The binder covers a mostly helical surface on an AraC/XylS-type helix-turn-helix domain from the Bacteroidota/Chlorobiota group. Tyrosines and aliphatic side chains lie there among positively charged lysines and arginines. Every structure and binding effect described here comes from computation, and none has been measured.

The target sequence: MTIYQAEINRIKRNCYSNKSRINTVVEARRSIEHSFDKALTLNLLSHHCFTSKYHLLRLFKRYYGQTPTQYLTEKRISIAKELLTNGYNVTDTCYEIGIESPSSFSTLFKMHTGVTPSQ

The starting design, an 85-residue minibinder: GSSNRKRKSGIAEAEVDDMIDDMPAKLHYLRKLPRSNKAMRRFVYEDIKKDFKEFKKRTKGDDDEEEFIENMQEDLDEIKAELDA

This is the structural model for those sequences.
């Protein structure tokens, strides 16, 4: 084993030995729940530990069964359904859930629900 | 038999986990190297690229793997630009 490979193995062990990993994942979920209407990126969500976005992707998938991006999308679509049911038009719904473009919203909504927002 | 460890012990999951963990760990190591150490930084960059090529051959397009691939490509492109400057 080279000195280089030994250092890589040490970094990997340090990433996975810390009980604070559960807290990091919970804080990422809370960020999504609180701020789904804002421009959340994987980089922004990964601030809460030594903040490798790759580490967050992996931990979040293990604990919640999906990536942070998938979780955010599902949260947004869930709120969008509620807004549309309560009489919001498509454009206003789009902006309330933090999606910049009504066409992007319609595509995403159809992917997750099987119908367009106007249906 | 002895081959059922894959289904009962989760060893196959640990092996996949090690592959996914290697590239970000190498990236972390690279980013901690002094920028003046161009030779070692380029060596590590090429090592990550080699792992990434192999990883892409082995994935079947799961959504989380696609997100990993997109982010790793972006980071590798950034590092290449730094090395070439």
């Amino acid at each position: 084993m080279t000195i280089y490979q030994a250092e890589i193995n040490r970094i990997k062990r340090n990433c996975y030995s810390n009980k604070s990993r559960i807290n990091t994942v919970v804080e990422a979920r809370r960020s999504i729940e609180h701020s789904f209407d804002k421009a959340l990126t994987l980089n922004l969500l990964s601030h809460h530990c030594f903040t490798s976005k790759y580490h967050l992707l992996r931990l979040f998938k293990r604990y919640y069964g999906q990536t942070p991006t998938q979780y955010l999308t599902e949260k947004r679509i869930s709120i969008a359904k509620e807004l549309l049911t309560n009489g919001y038009n498509v454009t206003d719904t789009c902006y309330e859930i933090g999606i910049e473009s009504p066409s992007s919203f319609s595509t995403l909504f159809k992917m997750h629900t099987g119908v367009t927002p106007s249906q | 038999g002895s081959s059922n460890r894959k289904r009962k012990s989760g060893i196959a999951e640990a092996e996949v986990d090690d592959m996914i963990d290697d590239m970000p760990a190498k990236l972390h190591y690279l980013r901690k190297l002094p920028r003046s150490n161009k030779a070692m930084r380029r060596f590590v960059y090429e090592d990550i690229k080699k792992d990434f090529k192999e990883f892409k051959k082995r994935t079947k397009g799961d959504d989380d793997e696609e997100e990993f691939i997109e982010n790793m490509q972006e980071d590798l492109d950034e590092i290449k630009a730094e090395l070439d400057a």

The binder's first helix runs past target Ile8, Ile11, Lys12, Tyr16 and Arg58. Its second meets target Tyr4, and its third lies against target Lys53, Tyr54 and Leu57. All mutations are in the binder, and each variant is compared with the baseline, the best design so far.

What happens with Lys26 to Phe, Asp64 to Arg and Asn71 to Glu? The variant ranks far worse, and the starting design remains the baseline. No reliable bound structure emerges, so only the old contacts offer clues. Lys26 in the first helix rests on target Tyr4 and Ile8, and Asn71 in the third hydrogen-bonds to target Lys53. Loop residue Asp64 forms a salt bridge with target Lys61, which an arginine might repel.

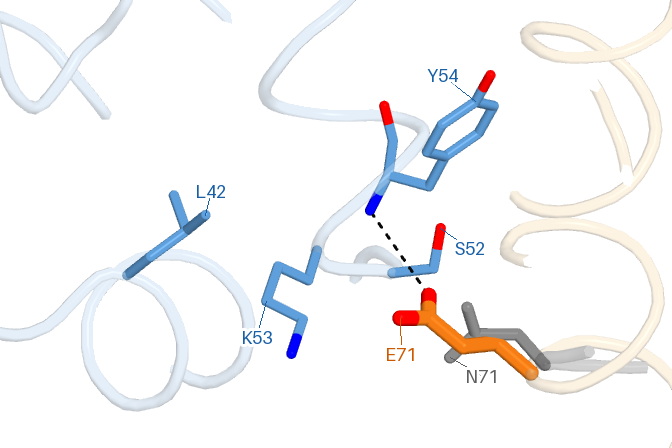
Binder Asn71 to Glu near target Leu42, Lys53 and Tyr54, with the old side chain gray, the new one orange and target residues blue. In every panel, a dashed line is a polar contact in that particular model; the text follows the consensus of the predictions, so the two can differ.

How do Asp21 to Tyr, Pro24 to Ala and Arg58 to Lys fare? Together they are predicted to improve binding, and all three enter the baseline. In the first helix, Tyr21 trades a hydrogen bond to target Tyr16 and a salt bridge with target Arg58 for ring packing against both, plus target His55. Binder Glu13 picks up a salt bridge to that arginine. Ala24 keeps proline's contact with target Tyr54 and may suit a helix better. The binder's own residue 58, in the second helix, stays off the interface.

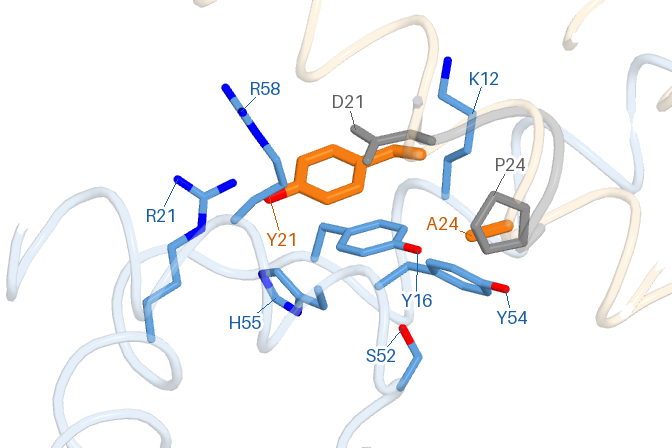
Binder Asp21 to Tyr and Pro24 to Ala near target Tyr16, Tyr54, His55 and Arg58.

What about Ile20 to Phe, Asp22 to Trp, His28 to Val and Asn71 to Glu? This combination ranks worse and is dropped. In the first helix, Phe20 adds contact with target Tyr54, Val28 stays on target Ile11, and Trp22 spreads toward target Ile8 and Asn9. Glu71 gains a salt bridge to target Lys53. However, the bridges from position 22 to target Lys12 and from binder Glu13 to target Arg58 disappear, which may outweigh the added packing.

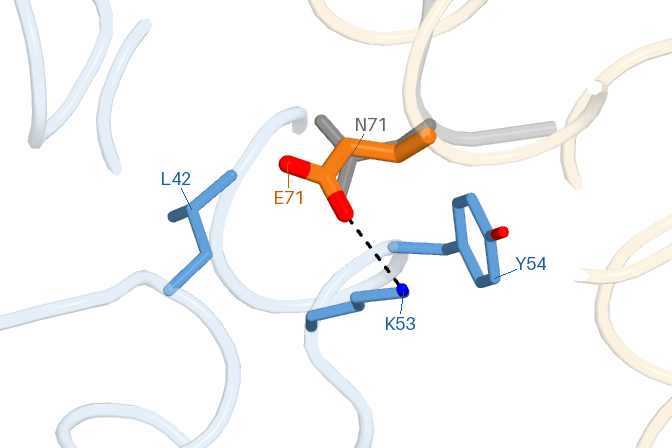
Binder Asn71 to Glu beside target Leu42, Lys53 and Tyr54.

What comes of Ser2 to Trp with Asn71 to Ile? The pair ranks better and joins the baseline. Ser2, in the N-terminal loop, has no lasting partner, whereas tryptophan lies against target Arg58, Lys61 and Arg62. Aromatic rings generally pair well with such long, cationic side chains. Ile71 keeps the backbone hydrogen bond and packing with target Tyr54 while adding contact with target Leu42 and Lys53, a plausible nonpolar fit. Either mutation could account for the gain.

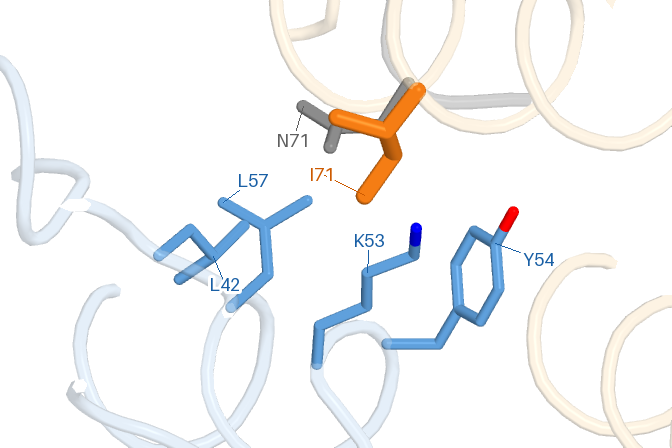
Binder Asn71 to Ile among target Leu42, Lys53, Tyr54 and Leu57.

And Trp2 to Ser, Val16 to Leu and Ile71 to Asn? These are predicted to impair binding, so the baseline stands. The two reversions give up the tryptophan's contacts and the packing against target Leu42 and Lys53. In the first helix, Leu16 only grazes target Arg58, where valine sits snugly. The result supports the value of Trp2 and Ile71 as a pair without separating them.

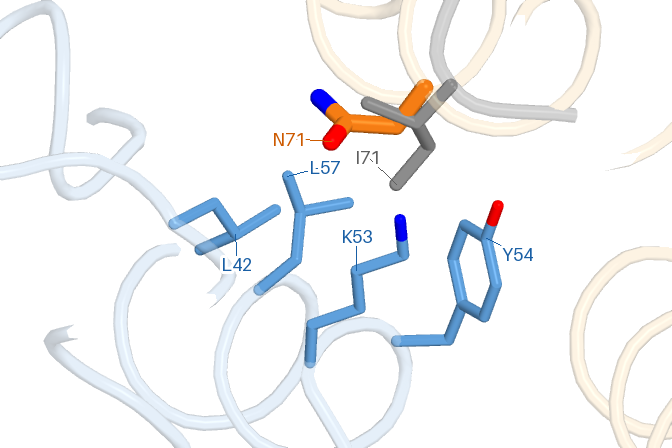
Binder Ile71 to Asn among target Leu42, Lys53, Tyr54 and Leu57.

Where do Asn4 to Ser, Asp18 to Glu, Glu65 to Asp and Ala81 to Lys lead? The variant ranks better, and all four carry forward. Glu18 in the first helix preserves the salt bridge to target Lys12, while the shorter loop residue Asp65 loses one to target Arg58. Positions 4, in the N-terminal loop, and 81, in the third helix, have no stable target partners. Binder Ala25 regains contact with target Lys12, but the contacts do not clearly explain the improvement.

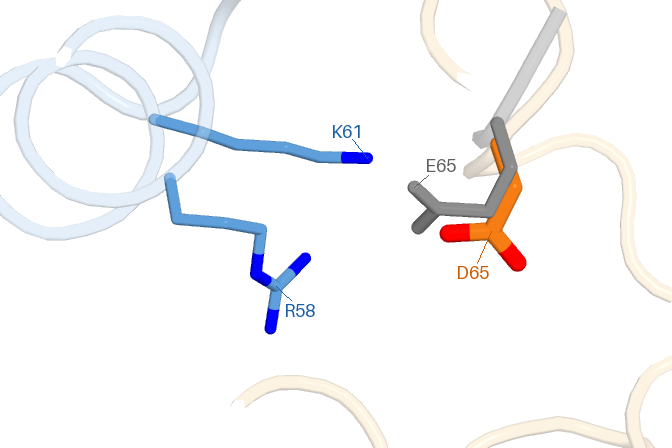
Binder Glu65 to Asp near target Arg58 and Lys61.

How does the design respond to Arg7 to Gly, Tyr29 to Trp, Ile71 to Ser and Asp75 to Glu? It ranks far worse, and none is kept. Gly7 removes a loop charge near target Arg58 and Lys61, and Trp29 in the first helix keeps tyrosine's partners, including target Tyr4 and Ile11. The damage may lie in the third helix: Ser71 swaps nonpolar packing for hydrogen bonds, and Glu75 still pairs with target Lys53 but loses its hydrogen bond to target Tyr54. Binder Trp2 also leaves target Arg58 and Arg62.

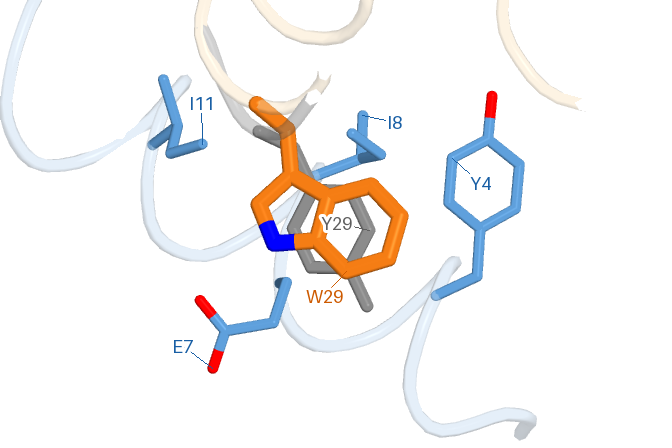
Binder Tyr29 to Trp beside target Tyr4, Glu7, Ile8 and Ile11.

What follows from Trp2 to Gln, Asp47 to Glu, Asp65 to Tyr and Glu67 to Lys? The set is predicted to impair binding severely and is discarded. The binder cannot be placed with confidence. Gone are the ring at position 2, the second-helix aspartate that hydrogen-bonds to target Tyr4, and the third-helix glutamate that hydrogen-bonds to target Thr67 and Thr69. Losing acids at 65 and 67 while adding a lysine may also suit this basic surface poorly.

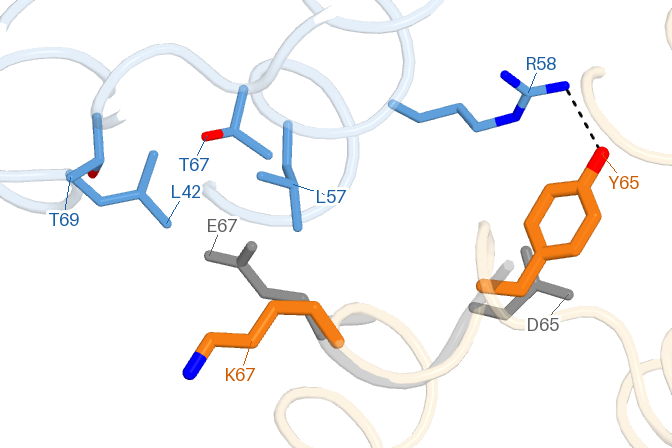
Binder Glu67 to Lys and Asp65 to Tyr near target Leu57, Arg58, Thr67 and Thr69.

What do Val16 to Ser and Phe43 to Asn do? They rank far worse, leaving the baseline as it is. Ser16 makes little of valine's contact with target Arg58, and Asn43 in the second helix loses phenylalanine's contact with target Tyr4. Both replace nonpolar side chains with small polar ones, which probably weakens packing at two separate sites.

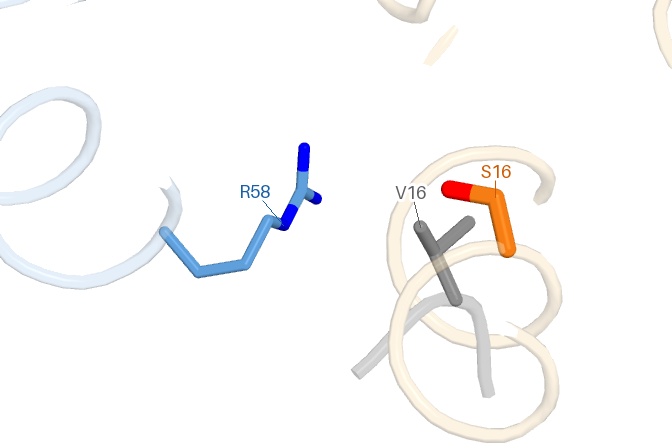
Binder Val16 to Ser beside target Arg58.

How about Trp2 to Tyr, Arg7 to Trp, Glu13 to Gln and His28 to Ile? This variant ranks far worse and is set aside. Neither new ring in the N-terminal loop settles on the target, so being aromatic may not be enough at position 2. In the first helix, neutral Gln13 loses the salt bridge to target Arg58, while Ile28 keeps histidine's contact with target Ile11. Binder Val16 also leaves that arginine, whose reduced coverage may explain the decline.

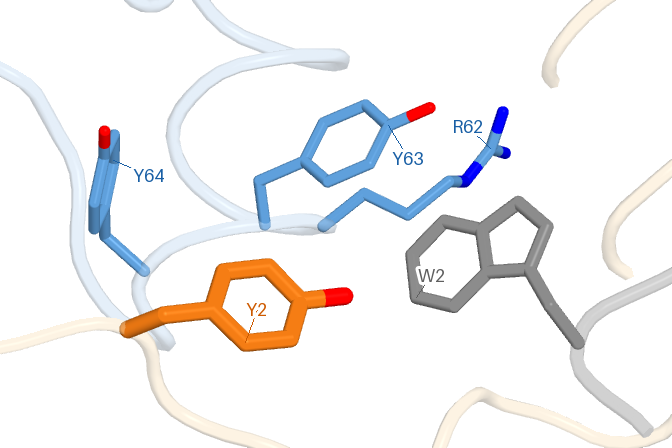
Binder Trp2 to Tyr near target Arg62, Tyr63 and Tyr64, with the old binder laid onto the new pose.

What is the effect of Val16 to Leu, Tyr21 to Ala, Ala24 to Asp and Asp65 to Leu? The mutations are predicted to impair binding and are not adopted. Leu16 holds contact with target Arg58, Leu65 points to no steady partner, and Asp24 adds hydrogen bonds to target Tyr16 and Ser52. Ala21 touches target Lys12 and Tyr16 but no longer reaches target His55 or Arg58. The new hydrogen bonds apparently do not compensate for the missing ring.

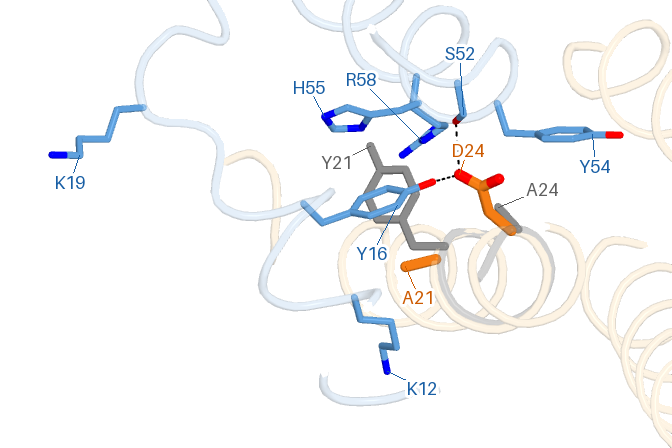
Binder Tyr21 to Ala and Ala24 to Asp near target Tyr16, Ser52, His55 and Arg58.

What happens in the third helix with Phe68 to Ser and Asp75 to Ile? The design ranks far worse, so both are rejected. Ser68 still touches target Tyr54, though with much less surface than a phenyl ring offers. Ile75 can form neither the salt bridge to target Lys53 nor the hydrogen bond to Tyr54. This site seems to need both nonpolar cover and a polar partner.

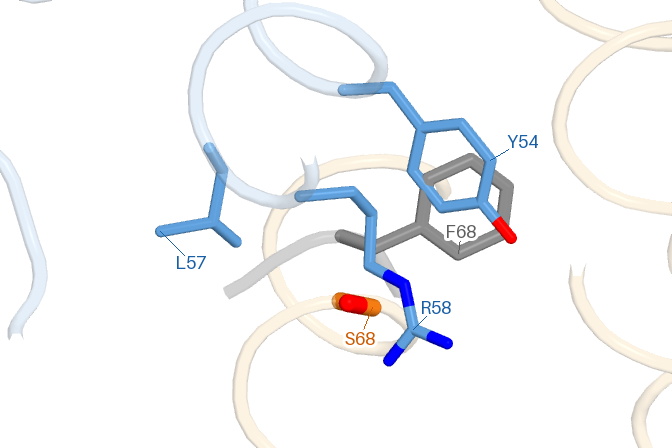
Binder Phe68 to Ser near target Tyr54, Leu57 and Arg58.

How do Glu18 to Val, Ile20 to Gln, Met40 to Trp and Val44 to Tyr turn out? They are predicted to impair binding greatly, and the baseline holds. The complex has no trustworthy arrangement. The first-helix mutations remove an acid paired with target Lys12 and a nonpolar group against target Arg58. Met40 and Val44 in the second helix both touch target Tyr4, where two large rings may not fit.

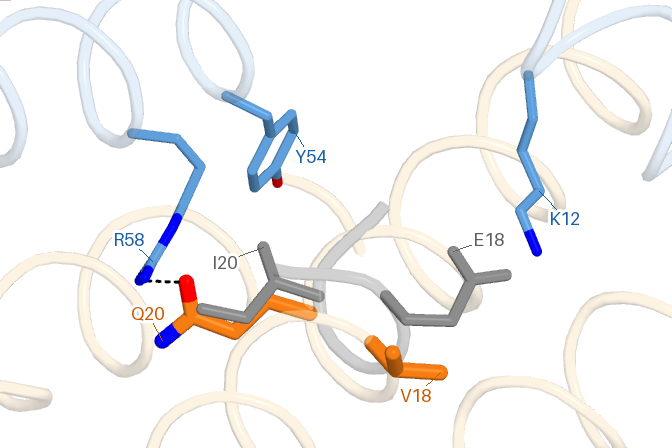
Binder Ile20 to Gln and Glu18 to Val near target Lys12, Tyr54 and Arg58.

What about Ala25 to Met alongside Val44 to Tyr? This pair ranks far worse and goes no further, with no dependable binding mode to inspect. Ala25 in the first helix sits against target Ile11 and Lys12, and Val44 against target Tyr4. Both mutations add bulk where surfaces already meet, so crowding is plausible. Tyr44 is shared with the previous variant but is never tested alone.

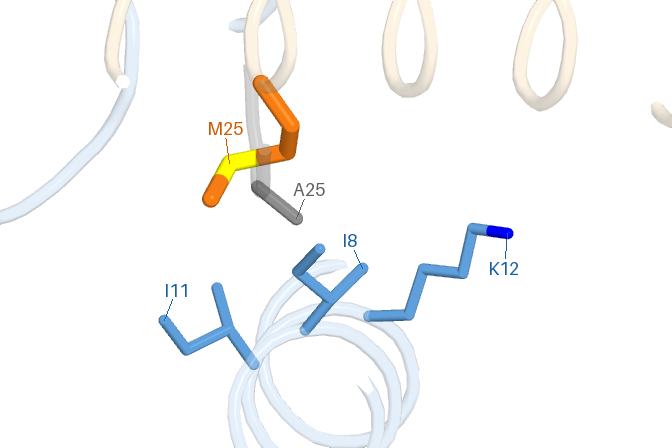
Binder Ala25 to Met beside target Ile8, Ile11 and Lys12.

Where do Arg7 to Gln, Val44 to Met and Asp47 to Glu leave the design? It ranks worse, and the baseline is unchanged. Gln7 removes a positive charge near target Arg58 and Lys61, and Met44 maintains contact with target Tyr4. The longer Glu47, however, loses the hydrogen bond to that tyrosine, and binder Lys26 slips off it too. A looser fit around Tyr4 may be the cost.

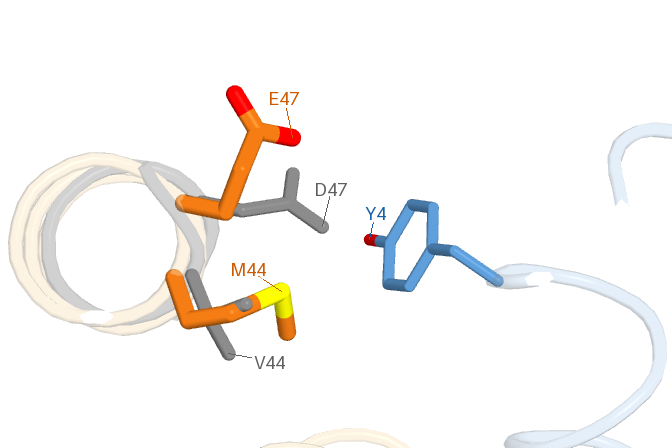
Binder Val44 to Met and Asp47 to Glu beside target Tyr4.

What results from Met40 to Arg, Phe43 to Leu, Asp64 to Tyr and Glu67 to Ser? The variant is predicted to impair binding sharply and is not retained. Arg40 only brushes target Tyr4, and Leu43 loses touch with it. Tyr64 keeps the backbone hydrogen bond to target Lys61 but cannot form the salt bridge. Ser67 stays against target Leu57, yet seems too short to hydrogen-bond with target Thr67 and Thr69.

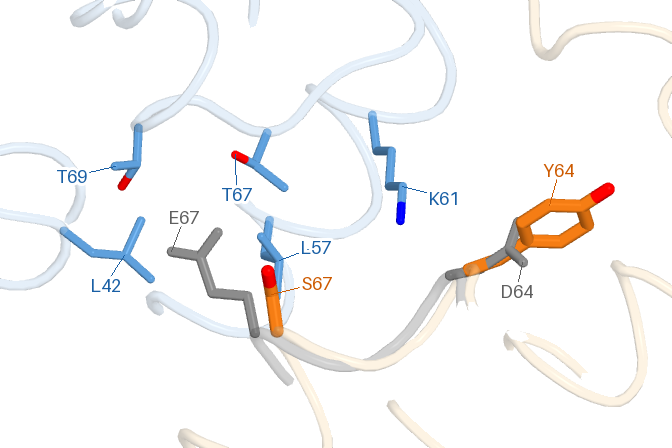
Binder Glu67 to Ser and Asp64 to Tyr near target Leu57, Lys61, Thr67 and Thr69.

How do Tyr21 to His and Glu67 to Pro compare with the baseline? They rank far worse and are left behind. The smaller His21 ring holds target Tyr16 and His55 but loses target Arg58. Pro67 lies against target Leu57, Lys61 and Thr67, but cannot make glutamate's hydrogen bonds and may disturb the third helix.

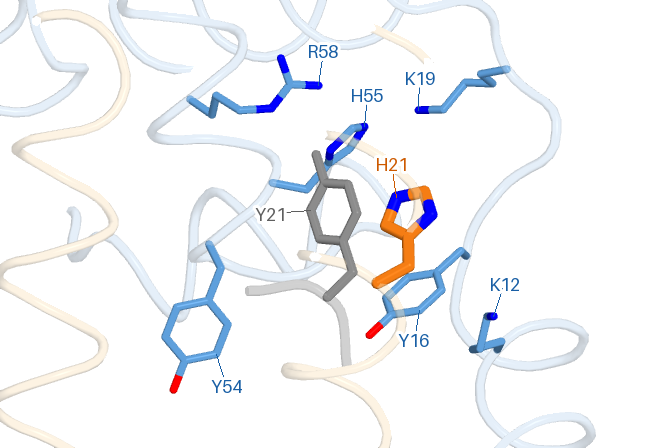
Binder Tyr21 to His near target Tyr16, His55 and Arg58.

And Tyr21 to Ile with Glu67 to Arg? These are predicted to impair binding heavily, so neither is kept. Ile21 contacts target Lys12 and Tyr16, giving up target His55 and Arg58. Arg67 stays on target Leu57 but loses the hydrogen bonds to both target threonines. Its positive charge may also compete with target Lys61, whose salt bridge with binder Asp64 disappears.

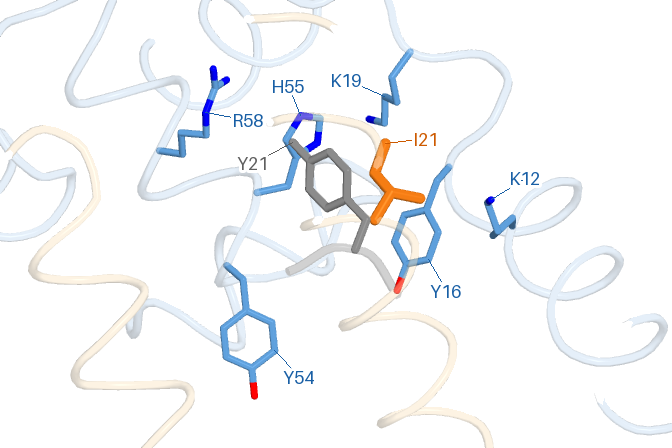
Binder Tyr21 to Ile near target Lys12, Tyr16, His55 and Arg58.

The best design overall carries Ser2 to Trp, Asn4 to Ser, Asp18 to Glu, Asp21 to Tyr, Pro24 to Ala, Arg58 to Lys, Glu65 to Asp, Asn71 to Ile and Ala81 to Lys. It ranks far better than the start, and its interface is predicted with confidence.

Its sequence: GWSSRKRKSGIAEAEVDEMIYDMAAKLHYLRKLPRSNKAMRRFVYEDIKKDFKEFKKKTKGDDDDEEFIEIMQEDLDEIKKELDA

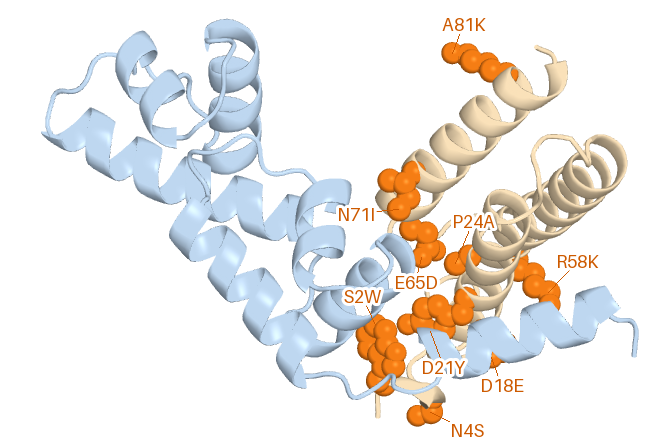
The whole final complex, with the target pale blue, the binder pale orange and side chains that differ from the start as orange spheres.

So what does this target want? Since the mutations came in groups, individual preferences are inferences. Around target Arg58, the predictions favor binder Trp2 and Tyr21 as aromatic partners, Val16 and Ile20 for nonpolar packing, and acids at 13 and 17. Around target Tyr54, they favor Phe68 and Ile71, with Asp75 bonding to both that tyrosine and target Lys53. Target Tyr4 suits a close-fitting group of binder Tyr29, Met40, Phe43 and Val44, with the short Asp47 supplying a hydrogen bond.

Elsewhere, the predictions favor binder acids at 18 and 22 for target Lys12, Asp64 for target Lys61, and Glu67 for the target's threonines. They weigh against extra bulk at binder positions 25 and 44, polar replacements at 16, 43, 68 and 71, loss of the tyrosine at 21, and positive charge at 64 or 67.